# Fitting a nanobody to a helix-turn-helix regulator

How can a binder grip a mostly helical surface where greasy side chains lie among charged and polar ones? It must cover the nonpolar patches without crowding them or stranding a charge away from water. The target here is a helix-turn-helix transcriptional regulator from Parachlamydiales, possibly one domain of it, and the binder is a nanobody. All structures and changes in binding are predictions, not measurements.

Target: MSVDRFIEECFGDLPRWAVTLQGLRNREGLTQKKLGEIIGVEQTNISKMEWGKRHIGKQLAMRIAKVFDIDYRLFL

Starting nanobody: QVQLQESGGGLVQPGGSLRLSCAASGRLSNVIMVSWFRQAPGKEREFVAVAAWNDDDKFYADSVQGRFTVSRDDAKNTVYLQMNSLKPEDTAVYYCAILTINLLGKVDVYWGQGTQVTVSA

This is the structural model for those sequences.
Amino acid sequence: MSVDRFIEECFGDLPRWAVTLQGLRNREGLTQKKLGEIIGVEQTNISKMEWGKRHIGKQLAMRIAKVFDIDYRLFL
Amino acid sequence: QVQLQESGGGLVQPGGSLRLSCAASGRLSNVIMVSWFRQAPGKEREFVAVAAWNDDDKFYADSVQGRFTVSRDDAKNTVYLQMNSLKPEDTAVYYCAILTINLLGKVDVYWGQGTQVTVSA
């Protein structure tokens, strides 16, 4: 089973960027609250982004990418 | 790089309970989610439940909501699926799977071998 199919089965139409955000945060051991403190976003908006209920804007994507040292396009 | 071993399957009567285990070993630092899927004879593999590795977030398929519970023992790196009020339609091979993400943001899935659950009418 492909990664895209796995994500679709688990979450329906959850975007790959939402899974990526959740995964990177969990890999670094950050809570949603702590990540929000670092990038200037409330915890509830982090949760909405991770579950595909709020889009990640380009400027915010760049800030998040700096935290995780990755390409910000993974969030678009 | 990650190995998963399911156990705890068996034969149970309708209305009974069973707890499945998924022991994870290997390189676990990249794990972000653990999931349970099942496959009944002649059907496609279907989602049962998913849990975040480091948070309390959990989601269940509608068909098992309220009957199945995912839990985790961090000391043993083991994930459990508690299945209550079992029905014949729950008969399937149950698989655990994990989702990993690497330093470049690439996501991969690893599967266990499966454990048979049979609910006899």

Numbering is sequential along each chain, not by an antibody scheme. Every mutation is in the nanobody, whose binding loops are CDR1, CDR2 and CDR3. Each candidate is compared with the parent sequence, the best design so far.

## 1. I101N/L104W

What comes of a polar residue and a large aromatic in CDR3? The candidate ranks worse and is dropped. Neither it nor the starting nanobody has a reliably modelled position on the target, so contacts cannot say why.

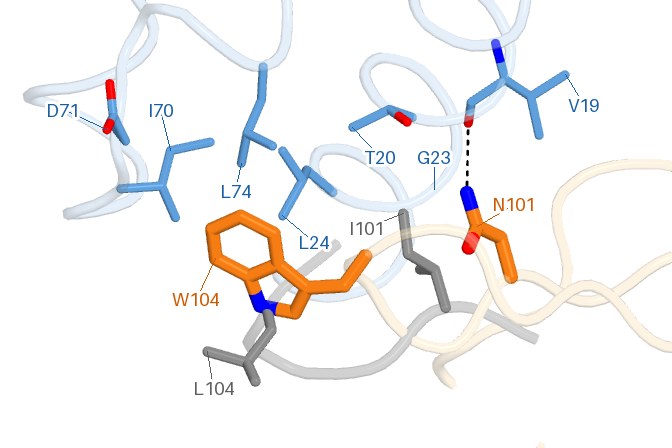
I101N/L104W near target V19, L24 and I70, with old side chains gray, new ones orange and target residues blue. Dashes in these pictures mark polar contacts in a single prediction; the text goes by what most predictions agree on, which may be fewer bonds.

## 2. A97K/N102D

Does adding two opposite charges to CDR3 help? Predicted affinity falls. Charges are costly to bury, but with the docking still uncertain, no structural explanation is available.

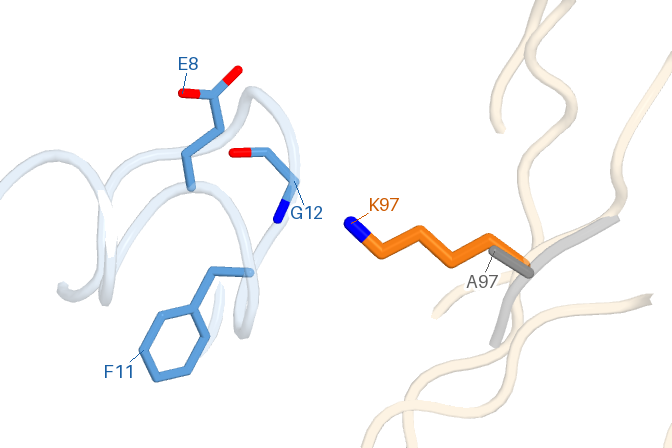
A97K near target E8, F11 and G12, with the old binder laid onto the new pose.

## 3. S35L/V107S

What if CDR1 gains a leucine while CDR3 trades valine for serine? The pair is predicted to destabilize the complex. Again there is no trustworthy pose to interpret, and the starting sequence stays.

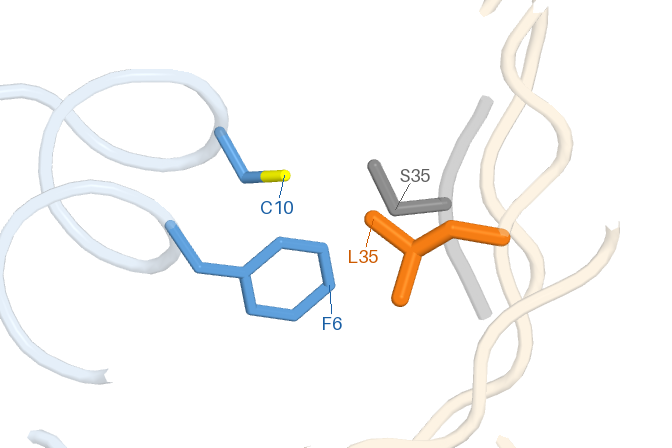
S35L beside target F6 and C10.

## 4. I32F/N54D

How does an aromatic in CDR1 fare alongside an acid in CDR2? This candidate ranks better and becomes the parent sequence. A credible pose emerges, with F32 against target V19 and G23, while D54 only grazes target N26. Glycine has no side chain, so it plausibly leaves room on the helix for a flat ring, though the gain belongs to the pair.

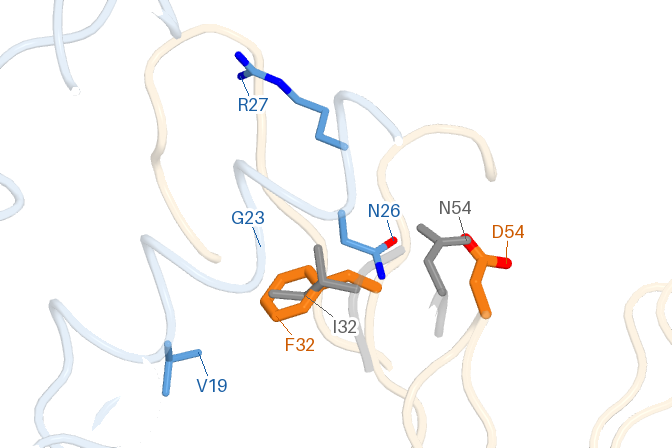
I32F/N54D with target V19, G23, N26 and R27.

## 5. N102V/L103V

Can two neighboring CDR3 positions take valine? Predicted affinity falls sharply. In the parent sequence, both residues hydrogen-bond to target R27 through the backbone; the candidate has no dependable pose. Valine branches close to the main chain and may disfavor the loop shape those bonds need.

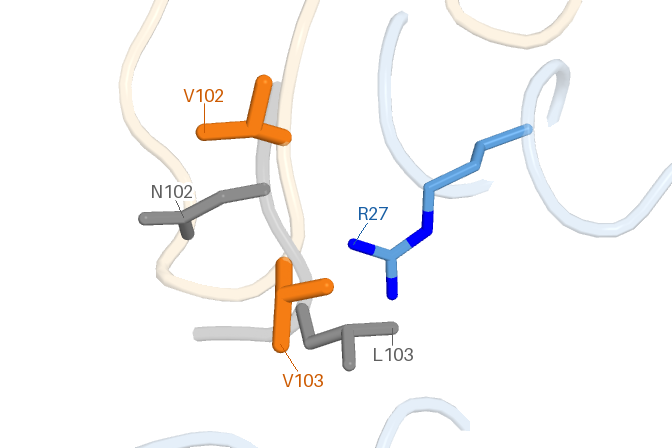
N102V/L103V beside target R27.

## 6. F59L

What happens when this CDR2 ring becomes leucine? The ranking is essentially unchanged, and the parent sequence keeps phenylalanine. F59 lies against target F11 and W51, whereas leucine reaches only F11. This contact with W51 appears dispensable.

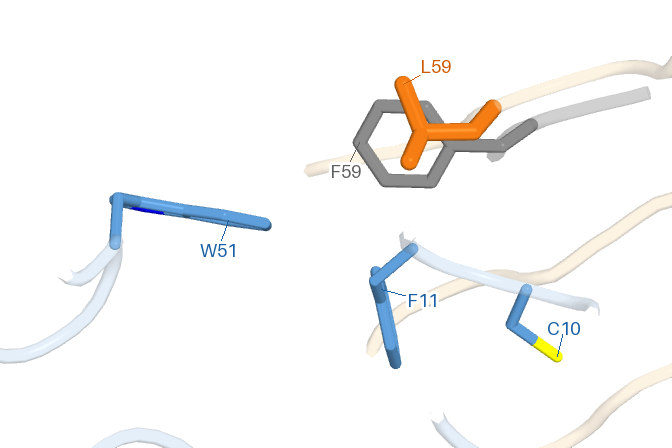
F59L with target C10, F11 and W51.

## 7. F32T/N102A

What do smaller side chains in CDR1 and CDR3 do? They are predicted to destabilize the complex greatly, and the pose becomes uncertain. Threonine probably cannot cover target V19 and G23 as F32 does. Alanine could still make the backbone bond to target R27, but might alter the loop. Either mutation could be responsible.

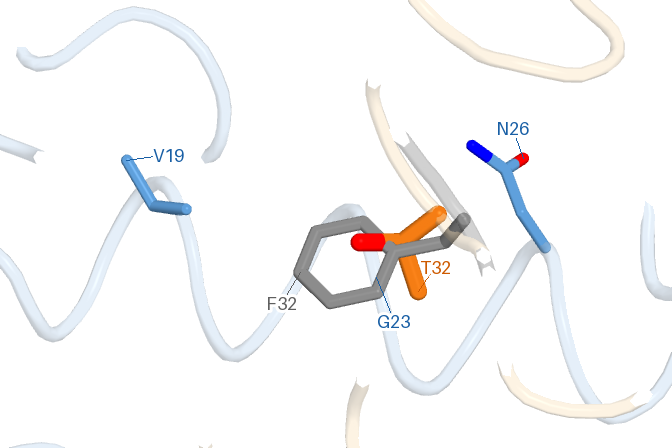
F32T near target V19, G23 and N26.

## 8. I101R/V107L

How does CDR3 respond to an arginine and a leucine? The candidate ranks far worse, with no reliable docking. In the parent sequence, I101 nestles among target T20, G23, L24 and R27, and V107 touches target V3. A long cation in that snug spot beside another arginine is a plausible culprit, although the pair cannot establish it.

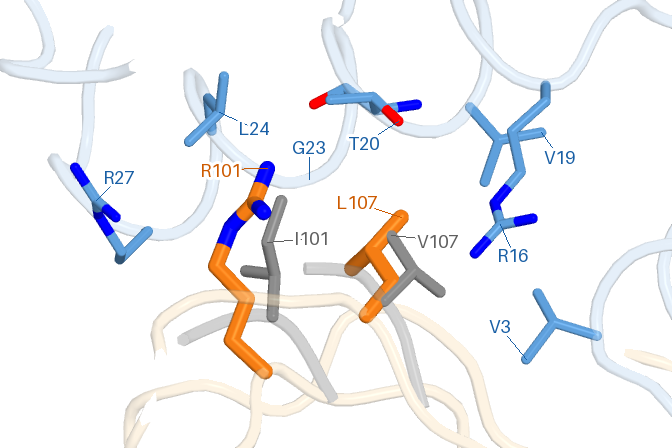
I101R/V107L laid onto the earlier design's pose, with target V3, T20, G23, L24 and R27.

## 9. F59L/V109M

What if the CDR2 leucine comes with a methionine in CDR3? Predicted affinity holds about level, so neither is kept. L59 again touches only target F11. V109 rests on target V3 and F6, while methionine keeps F6 and exchanges V3 for M1 and S2. Since F59L alone is neutral, this looks like an even trade.

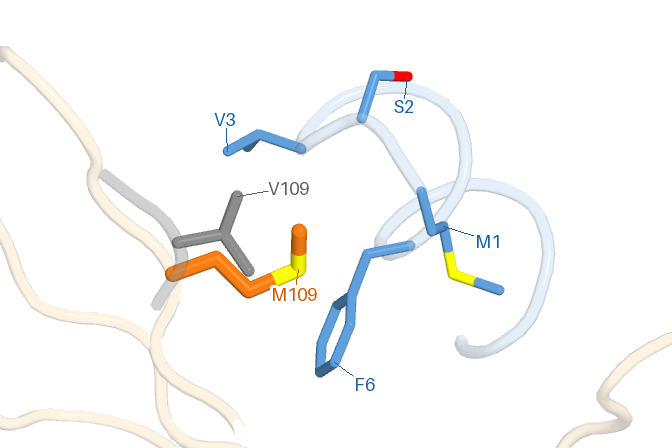
V109M with target M1, S2, V3 and F6.

## 10. N102W/L104I

Does tryptophan, paired with a leucine isomer, suit CDR3? The candidate ranks much worse and loses its defined pose. L104 only brushes target R27, I70 and L74, whereas N102 makes a backbone bond to R27. A bulky ring may disturb that arrangement, though isoleucine could also reshape the loop.

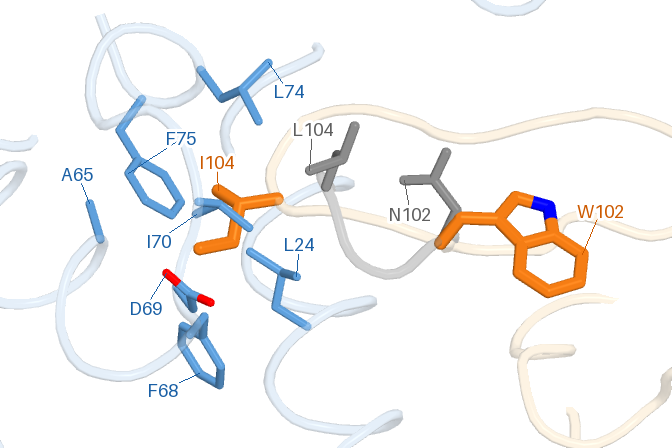
N102W/L104I laid onto the earlier design's pose, near target L24, F68, I70 and L74.

## 11. V31I/V107L

What does one extra carbon each in CDR1 and CDR3 do? Predicted affinity rises substantially, and both mutations enter the parent sequence. V31 has no consistent target contact, but I31 reaches target N26 and R27. L107 keeps target V3 and adds V19. Both plausibly fill empty space, and their shares cannot be separated. The presence of V107L here also points to I101R as the likelier problem in candidate 8.

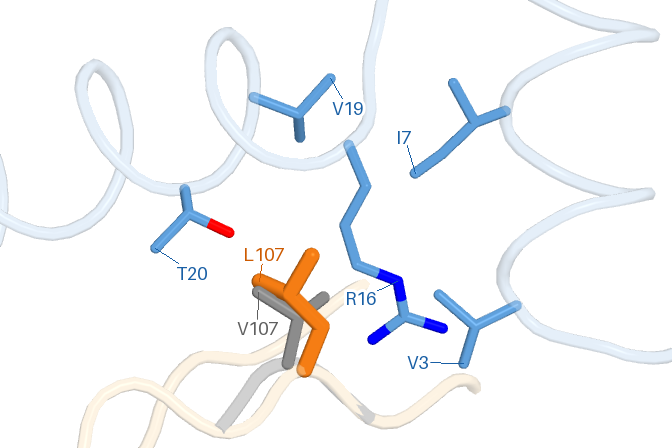
V107L among target V3, I7, R16, V19 and T20.

## 12. L99Y

Can this CDR3 leucine become tyrosine? The mutation is predicted to destabilize the complex severely. L99 sits against target F6, and with tyrosine no convincing pose remains. The larger, rigid ring and its hydroxyl probably fit poorly in this nonpolar space.

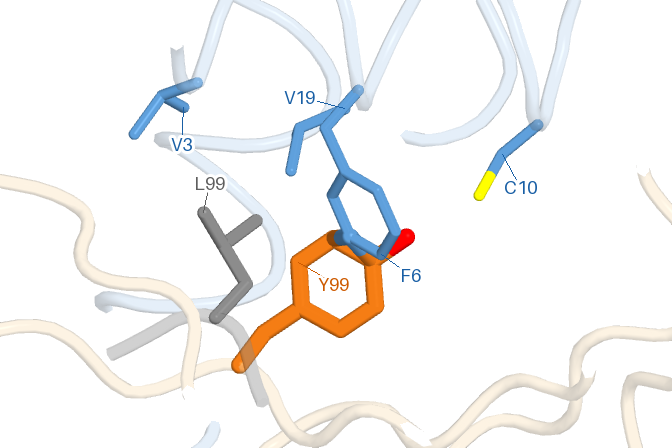
L99Y with target V3, F6, C10 and V19.

## 13. L104A/L107N

What if two CDR3 leucines become alanine and asparagine? The candidate ranks far worse. A104 still skims target I70 and L74, losing only a faint touch on R27. N107 gains a hydrogen bond to target R16 but gives up the packing on V3 and V19. That exchange is the likelier cause, since an exposed hydrogen bond seldom repays lost hydrophobic burial.

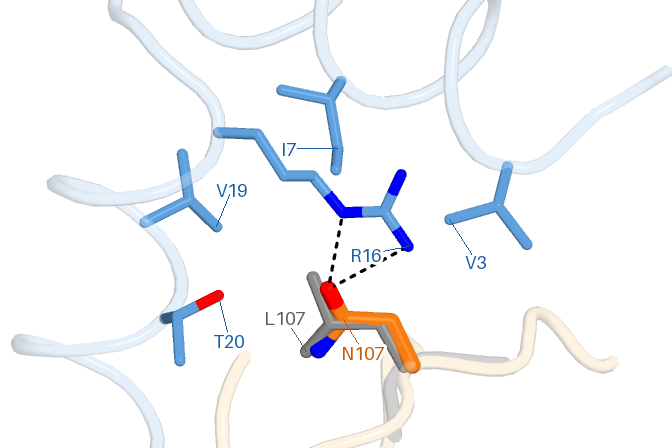
L107N among target V3, I7, R16, V19 and T20.

## 14. D108F

Does replacing a CDR3 acid with an aromatic matter? Predicted affinity hardly moves, and D108 stays. Both side chains only graze target V3, so the ring apparently finds little to cover.

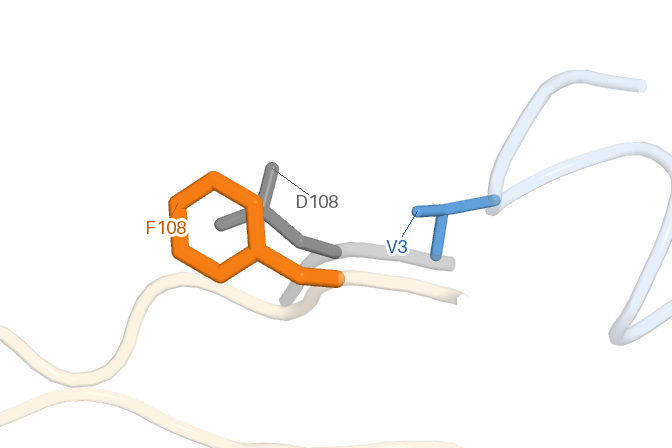
D108F beside target V3.

## 15. W53V

What follows when a CDR2 tryptophan shrinks to valine? The mutation is predicted to stabilize the complex and is carried forward. W53 hydrogen-bonds to the backbone of target V19 and lies against V19, Q22, G23 and N26; valine keeps only Q22 and N26. However, the nanobody's F32 now also reaches those two residues, and I31 gains a backbone hydrogen bond to N26. Removing bulk seems to let CDR1 settle against the helix.

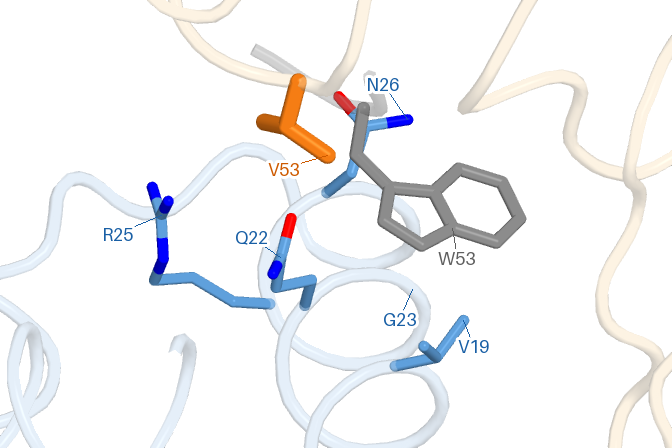
W53V with target V19, Q22, G23, R25 and N26.

## 16. N30D/F32L

How does CDR1 take an acid and a leucine? Predicted affinity drops steeply. Despite its complementary charge, D30 fails to hold N30's contact with target R27. L32 keeps only G23 of the four target residues under F32. The nanobody also loses the bond from I31 to target N26, and the packing of A52 on target W51 and V53 on target Q22. Losing the ring may loosen both loops, but the acid could contribute.

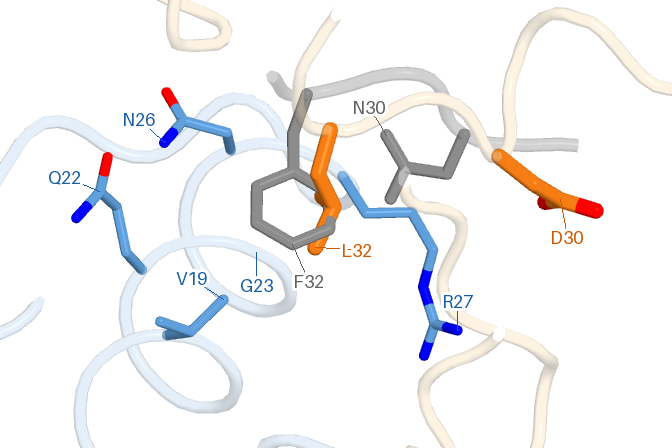
N30D/F32L with target V19, Q22, G23, N26 and R27.

## 17. N30K

What about lysine at that CDR1 position? The candidate ranks about the same and is not adopted. K30 keeps the contact with target R27 and adds N26, while I31 loses its backbone bond to N26. The effects may cancel.

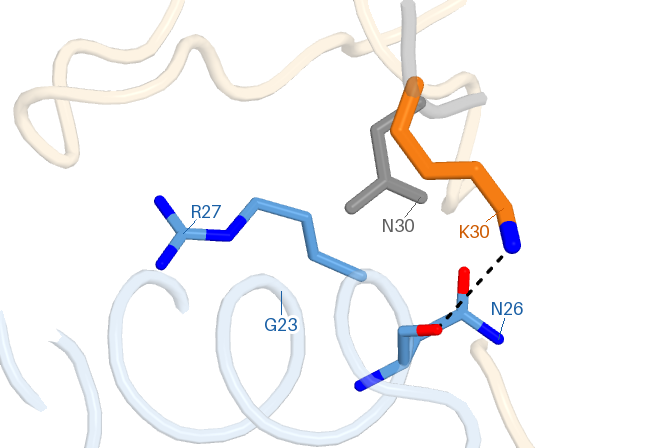
N30K near target G23, N26 and R27.

## The resulting design

Candidate 15 is the best overall, carrying V31I/I32F/W53V/N54D/V107L. It ranks far better than the start and has a confidently predicted interface.

Final nanobody: QVQLQESGGGLVQPGGSLRLSCAASGRLSNIFMVSWFRQAPGKEREFVAVAAVDDDDKFYADSVQGRFTVSRDDAKNTVYLQMNSLKPEDTAVYYCAILTINLLGKLDVYWGQGTQVTVSA

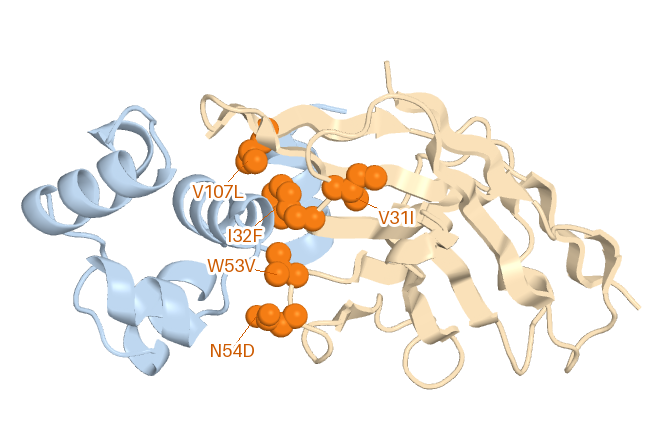
The final complex, with the target pale blue, the binder pale orange and side chains that differ from the start as orange spheres.

## What this target wants

Along the target helix from V19 to R27, the predictions favor an aromatic at nanobody position 32, aliphatic residues at 31 and 101, and a compact side chain at 53. They favor keeping N102 and L103, whose backbone bonds hold target R27, although these were only mutated in pairs. D54 forms a modelled salt bridge with target R25 but also lies near the like charge of E50, so its own value is uncertain.

The target's nonpolar patch of V3, F6, C10, F11 and V19 is best met, in these models, by leucines at nanobody positions 99 and 107. The nanobody's M33, V50 and V109 add cover, as do framework residues F37, F47 and W111. Positions 59, 108 and 109 tolerate the substitutions tried without predicted gain, as does 30 with lysine.

The predictions argue against tyrosine at 99 and tryptophan at 53 and, less directly, against shrinking F32 or putting charged or polar residues at 101 and 107. They favor close nonpolar fit that leaves room for neighboring loops to reach the target.